Mutating a minibinder against a bacterial lipoyl-binding domain-containing protein

The target was a bacterial lipoyl-binding domain-containing protein, or possibly one domain of it: MAYEVQLGGLSVRAEVREQENGCFEVVVDDHATVVDARFPEPGVMHLVRDGEAFEVDVRAIEDGHEVTLYGTRYSVQVLDERKKALRGFGGGAGGRGGSESIKTSMPGKVVALLVESGQQVSAGQGVVVVEAMKMENELRATRDGVVGTVAVAEGDAVEGGALLLEIAPLDEA

The starting minibinder: SPAAERRRREALRTMLWMMLTFIAHEGRRLREAAGGDEDAEEDIERYLASLRQAFLSVMARVLREMAEAQ

Here is the predicted structure of the unmutated complex.
């Protein structure tokens, strides 16, 4: 299976091939490597490539995954597709007075939420990353405000025009 | 800078190796445990897709953190 990944302004092609011995060959940018991967526990992988060791830890949580990569733990929430459809019905109608709605202009997937509900943001600050057409698009606040409703989770597929999050105005200090 | 871009590209390649290796082995493990149950296959594919998206999200965060650290 072949992948084309576009993240952070970078483009990388990758492919996974199954070998006869049941191992997998991974090819990234035309460099094929059969890696020494071990799984000491469910959800934990130790990987050695070219004498360098890596550890990956993935744990399921109620609404997503916790992923440890390069020794740092990241929590990622993934929303059920049925719940996404219901949110979509409620999110596309006209603007709310005084609030900014951050919407995607095209179908895609939410790659990252850079802010959370209740967080103060500045004009021009990145708030969400959406992958569309194999490209990442960082969406930004157009004014100062406070993040209100976050209508999506990381990993969500979104339709064009879908509401991703709202930014309430800073009325006064 | 060209050097910072090379570092981010190499990090992305490395993270892709980790992600793809993990997901391939996890998929095989889950399918072997299910013993060919067709009802389980849809759940397995949904889980693997969810896992792929989690990795992509983490990778995007790592690349952003690297860019901010210069």

All structures and outcomes here were computed predictions, not measurements.

Step 1. T21V changed a threonine in the binder's first helix that rested against target V35 and M45. The mutant was predicted to be affinity-neutral and was set aside. Valine kept target M45 and traded V35 for F24 and L47. Swapping a hydroxyl for a methyl suited these greasy neighbours, but small losses elsewhere may have cancelled any benefit.

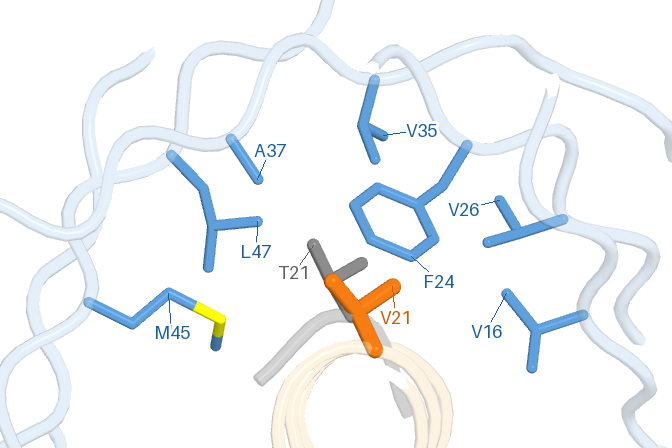
T21V near target F24, V35, M45 and L47, with the old side chain gray, the new one orange and target residues blue. Each close-up shows one of several predicted models, with close polar atoms joined by dashes; a bond that most other predictions lack is treated as absent in the text.

Step 2. E10Q removed the charge from a first-helix glutamate that formed a salt bridge with target R49. Following this mutation, the binder was predicted to bind about as strongly as before, so the baseline stood. Glutamine only grazed R49, suggesting that the bridge had contributed little.

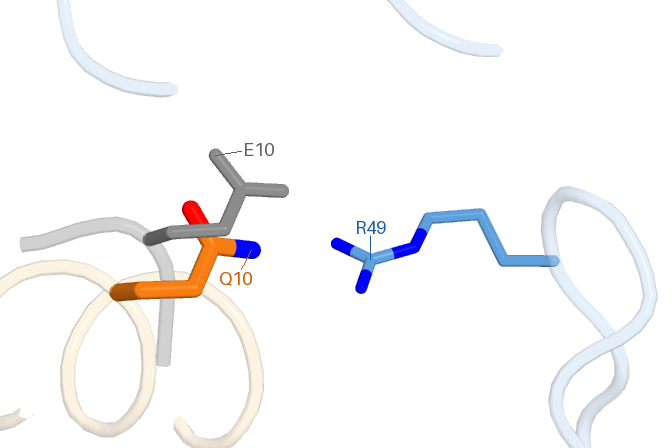
E10Q beside target R49.

Step 3. W17I shrank a first-helix tryptophan lying across target V26, V28, T33 and R49. My read of the prediction: probably a gain in affinity, and this became the baseline. Isoleucine kept all those partners except T33, while binder L16 and L20 reached target A14 and binder M19 met target Y3. The smaller side chain may have let the helix settle better against the target's strands.

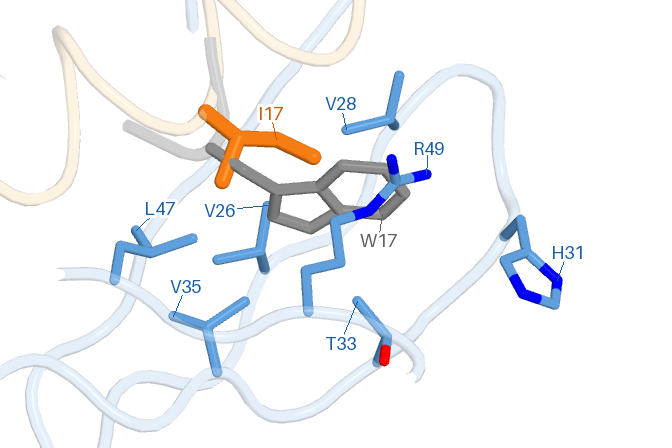
W17I among target V26, V28, T33 and R49.

Step 4. T21V+E45Q+S50E spanned both helices. Binder T21 by now touched target F24, M45 and L47; on the second helix, E45 had no stable partner and S50 hydrogen-bonded to target H65. The computed classification was affinity-neutral, leaving the baseline unchanged. V21 added target V16, Q45 stayed free, and E50 exchanged the hydrogen bond for contact with target V78, plausibly an even trade.

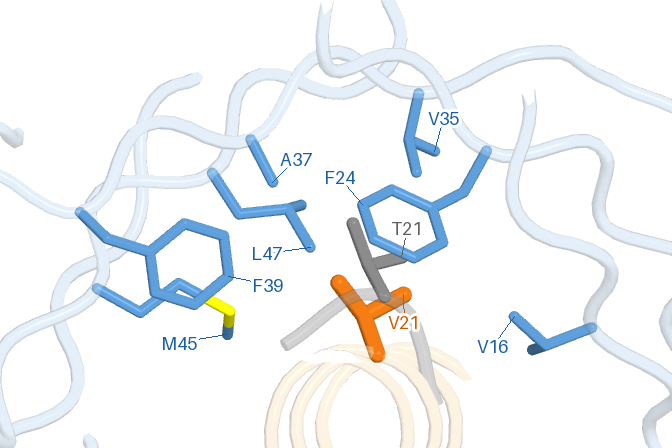
T21V with target V16, F24, M45 and L47.

Step 5. H25Y+A54R replaced a first-helix histidine touching target F39 and a second-helix alanine tucked against target H65 and V76. With both mutations, the binder was predicted to bind more weakly, and they were dropped. Y25 added target F24, but R54 lost V76, the pose shifted, and binder R13 lost its salt bridge to target D29. Either larger residue could have unseated the helices.

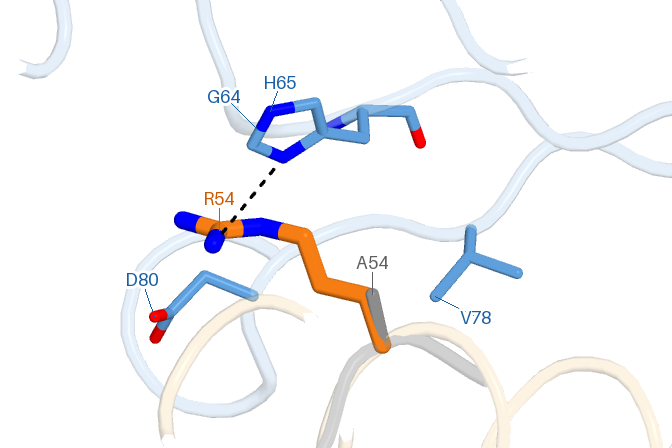
A54R near target H65, V78 and D80, with the old binder laid onto the new pose.

Step 6. L51Y+R52K+M59L altered the second helix, where L51 touched target H65, R52 hydrogen-bonded to target Y3, and M59 leaned on target L7. I read the prediction as a probable loss in affinity, so the baseline stayed. Y51 added target V58 and L59 kept L7, while K52 touched Y3 without the hydrogen bond. The binder moved, perhaps to accommodate the tyrosine, and again lost its bridge to target D29.

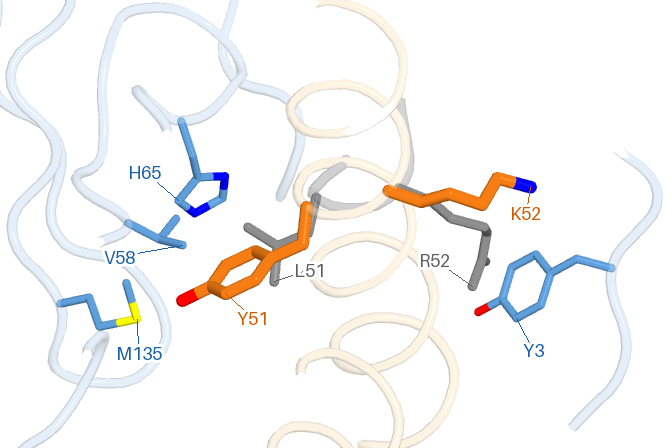
L51Y+R52K near target Y3, V58 and H65, with the old binder laid onto the new pose.

Step 7. E5A+R8L+A60S changed residues toward the binder's ends. E5 lay against target L10, R8 brushed it, and A60 skimmed target L7 and L114. This mutant was classed as affinity-neutral in the prediction and was not kept. A5 and L8 had no lasting partners, and S60 still skimmed L7. Although the pose shifted, these peripheral side chains apparently mattered little.

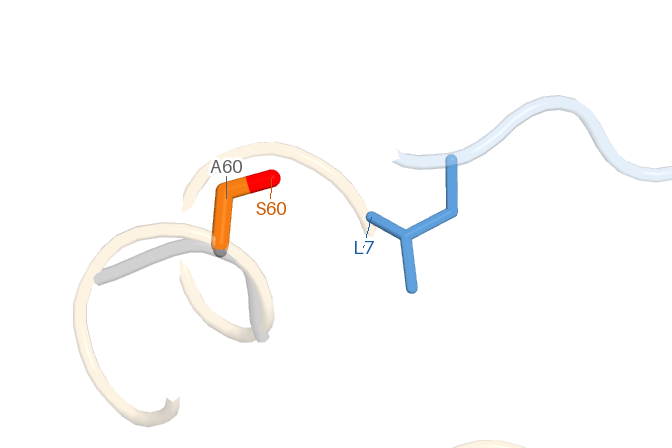
A60S beside target L7, with the old binder laid onto the new pose.

Step 8. E10D+R52E+A54L changed the binder's partners for target R49, Y3 and the H65/V76 pair, respectively. Afterward, the binder was expected to bind about as strongly as the baseline, which stayed. D10 lost the salt bridge, E52 still hydrogen-bonded to Y3, and L54 added target V67. Binder F55 lost V67, however, and S50 and L51 left H65, so leucine may simply have redistributed the packing.

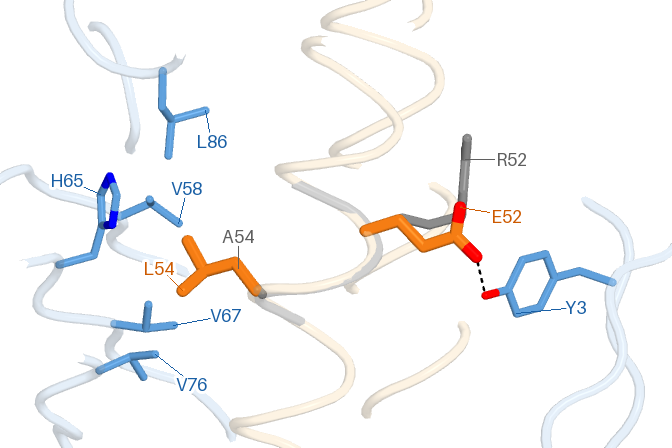
A54L+R52E near target Y3, H65, V67 and V76, with the old binder laid onto the new pose.

Step 9. A11L+T14E changed neighbouring turns of the first helix. A11 hardly reached target Y70, while T14 hydrogen-bonded to target R49 and touched F54. My read of the model: probably a gain in affinity, and both mutations were carried forward. In a shifted pose, L11 nestled against Y70, and E14 formed a salt bridge with R49 and a hydrogen bond to Y70. Together, these likely outweighed placing E14 near the negative charge of target E52.

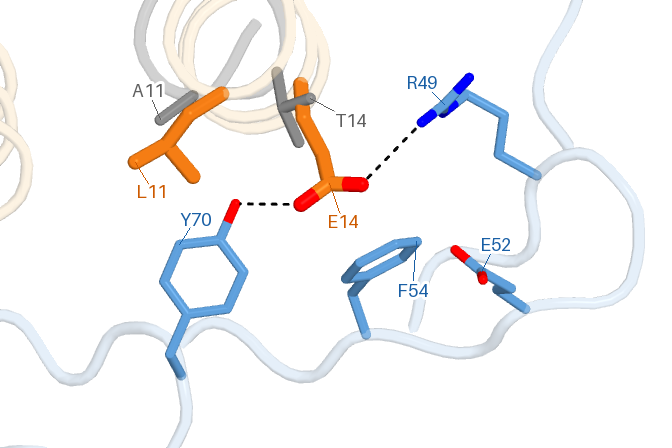
A11L+T14E with target R49, E52, F54 and Y70.

Step 10. R8M+F22Y+M59A involved binder R8, which grazed target G8 and L10; F22, seated on target G43, M45 and V58; and M59, against target L7. The predicted classification was affinity-neutral, and the baseline held. M8 and Y22 matched their predecessors' contacts, while A59 nearly let go of L7. New packing, including binder L56 on target V5, may have compensated.

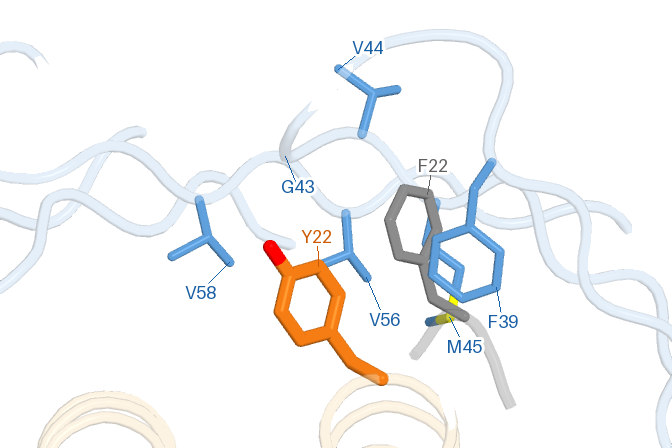
F22Y against target G43, M45 and V58.

Step 11. R13M+F22R+E65S replaced an arginine touching target V28, the ring on target G43, M45 and V58, and a second-helix glutamate hydrogen-bonded to target Y74. Following these mutations, the binder was predicted to bind far more weakly, and they were discarded. No reliable bound structure emerged, so the new contacts were unknown. Burying arginine's charge in a hydrophobic patch was my main suspect, though the other mutations could have contributed.

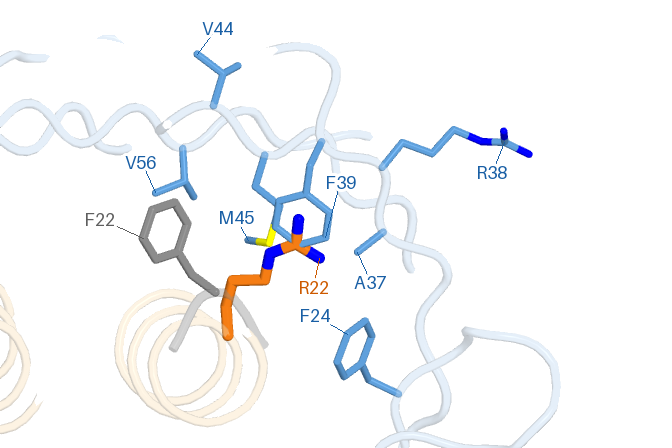
F22R near target F39, M45 and V56, with the variant laid onto the earlier design's pose.

Step 12. R8M alone changed the first-helix arginine that brushed target G8 and L10. My read of the prediction: probably no real difference, so the baseline remained. Methionine made the same glancing contacts, presumably too far out on the rim to bury much hydrophobic surface.

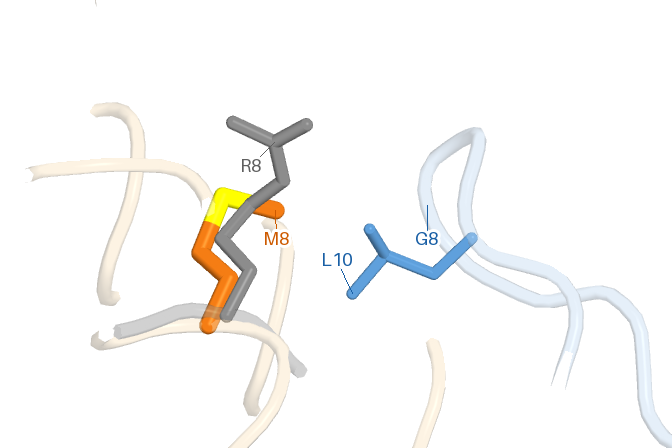
R8M beside target G8 and L10, with the old binder laid onto the new pose.

Step 13. M18R+Q53W replaced a first-helix methionine surrounded by target F54, V56, L69 and Y70, and a second-helix glutamine with no regular partner. The mutant was computed to be affinity-reducing and was not kept. R18 lost L69, and binder E14 lost its hydrogen bond to Y70. W53 reached target M106, M135 and N137, but a charge in the hydrophobic centre probably cost more than that reach returned.

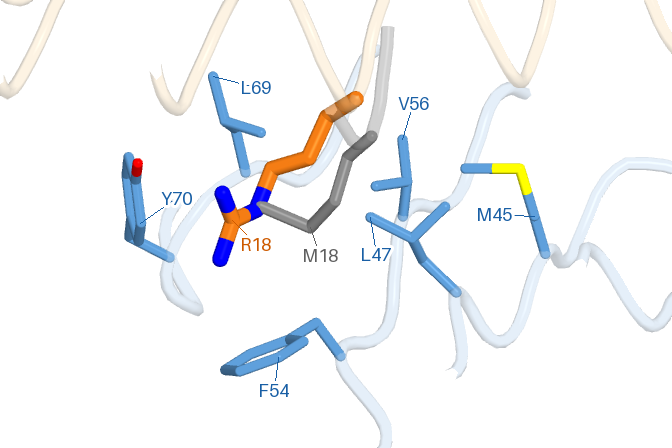
M18R among target F54, V56, L69 and Y70.

Step 14. T21V+F22Y+V62I made modest changes to both helices. T21 touched target F24, M45 and L47; F22 touched target G43, M45 and V58; and V62 touched target Y70 and Y74. With these mutations, the binder was predicted to bind more strongly, and it became the baseline. V21 and Y22 kept the same partners, while I62 also reached target L69. Isoleucine's extra carbon was a plausible contributor, since the other mutations had appeared in neutral variants, but it was not tested alone.

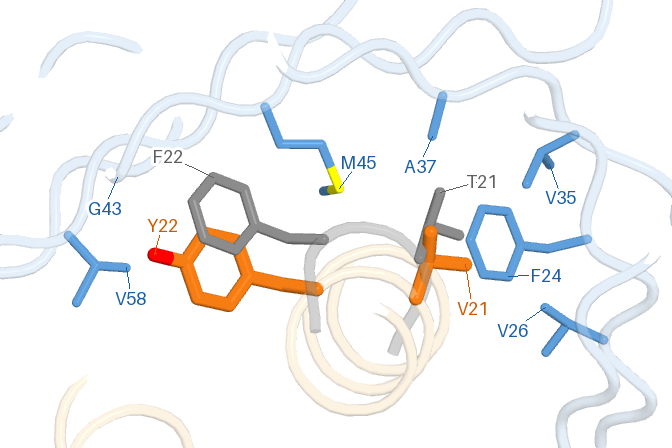
T21V+F22Y near target F24, G43, M45 and V58.

Step 15. H25R+V58L+M59L changed binder H25, on target F39; binder V58, on target L69 and Y74; and binder M59, on target L7. I read this prediction as probably a large loss in affinity, and the baseline stayed. R25 added target F24, L59 kept L7, and L58 traded L69 for target V67 and V76. The pose shifted, and binder E14 and M15 lost their packing against target Y70, which may explain the damage without identifying which mutation caused it.

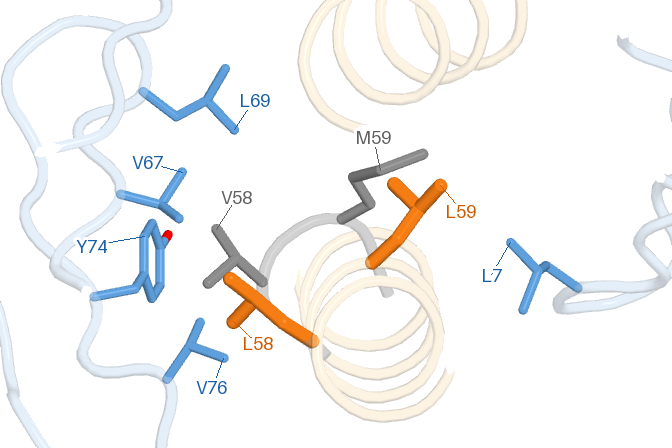
V58L+M59L with target L7, V67, L69, Y74 and V76.

Step 16. L11F+I62V enlarged the leucine on target Y70 and shortened the isoleucine spanning target L69, Y70 and Y74. The modelled classification was affinity-reducing, so neither was kept. F11 still touched Y70, but V62 retained only Y74. That fitted the idea that reach mattered at binder position 62, although the phenylalanine might also have hurt.

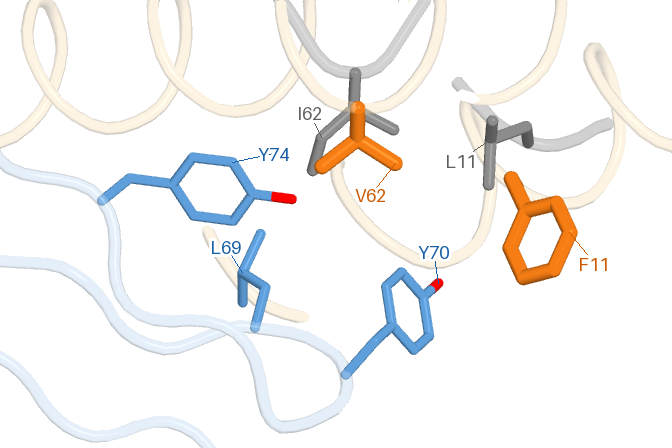
L11F+I62V around target L69, Y70 and Y74.

Step 17. A33M lengthened an alanine late in the first helix that had no consistent target contact. Following the mutation, predicted binding was about as strong as before, and the baseline was retained. Methionine found no stable partner either, so this position probably lay outside the useful interface.

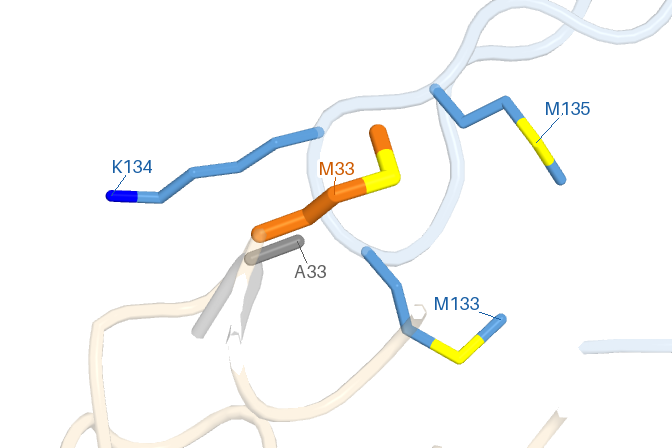
A33M with target M133, K134 and M135.

Step 18. L11A+E14T+Y22F restored starting residues in the first helix. L11 had touched target Y70, E14 had linked target R49 and Y70, and Y22 had covered target G43, M45 and V58. My read of the prediction: probably a loss in affinity, so the reversions were dropped. A11 scarcely reached Y70, and T14 lost Y70 and held R49 by only a hydrogen bond. F22 kept its partners and added target V56, pointing toward positions 11 and 14 as the likelier cause.

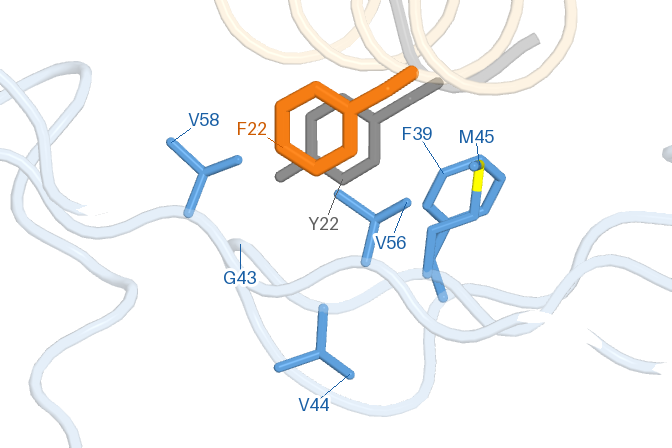
Y22F against target G43, M45, V56 and V58.

The best design came from step 14. It carried A11L+T14E+W17I+T21V+F22Y+V62I and was predicted to bind far better than the starting binder.

Its sequence: SPAAERRRRELLREMLIMMLVYIAHEGRRLREAAGGDEDAEEDIERYLASLRQAFLSVMARILREMAEAQ

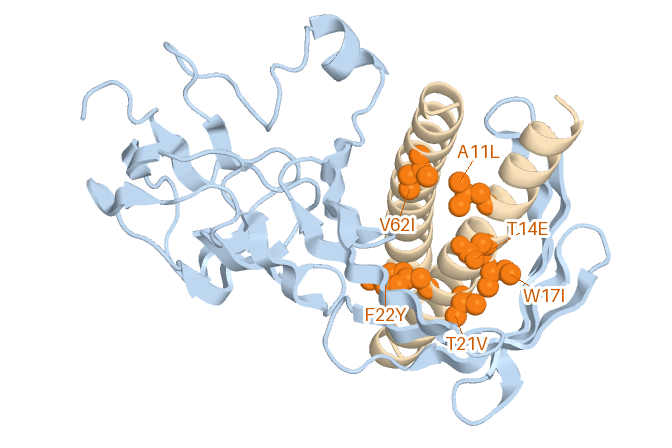
The final complex, with the target pale blue, the binder pale orange and side chains that differ from the start as orange spheres.

The predictions favored two helices laying hydrophobic side chains across this target's strands. On the binder's first helix, L12, L16, I17, M18, L20 and V21 supplied that surface, alongside an aromatic ring at 22. Isoleucine over tryptophan at 17 was the only gain traced to a single mutation. On the second helix, the favored design used L51, F55, V58 and I62 to cover the target's strands around V58, V67, L69 and Y74.

Target Y70 and its surroundings appeared especially rewarding. The models preferred leucine at binder position 11 together with glutamate at 14, which linked Y70 to target R49. Binder positions 5, 8, 10, 33, 45 and 60 tolerated the changes tried.

The predictions argued against arginine at the hydrophobic binder positions 18 and 22, and against combinations that put larger residues at 25, 51 or 58, or arginine at 54, and displaced the helices. Each of those warnings came from several mutations made together, so the blame on any one residue remained an inference.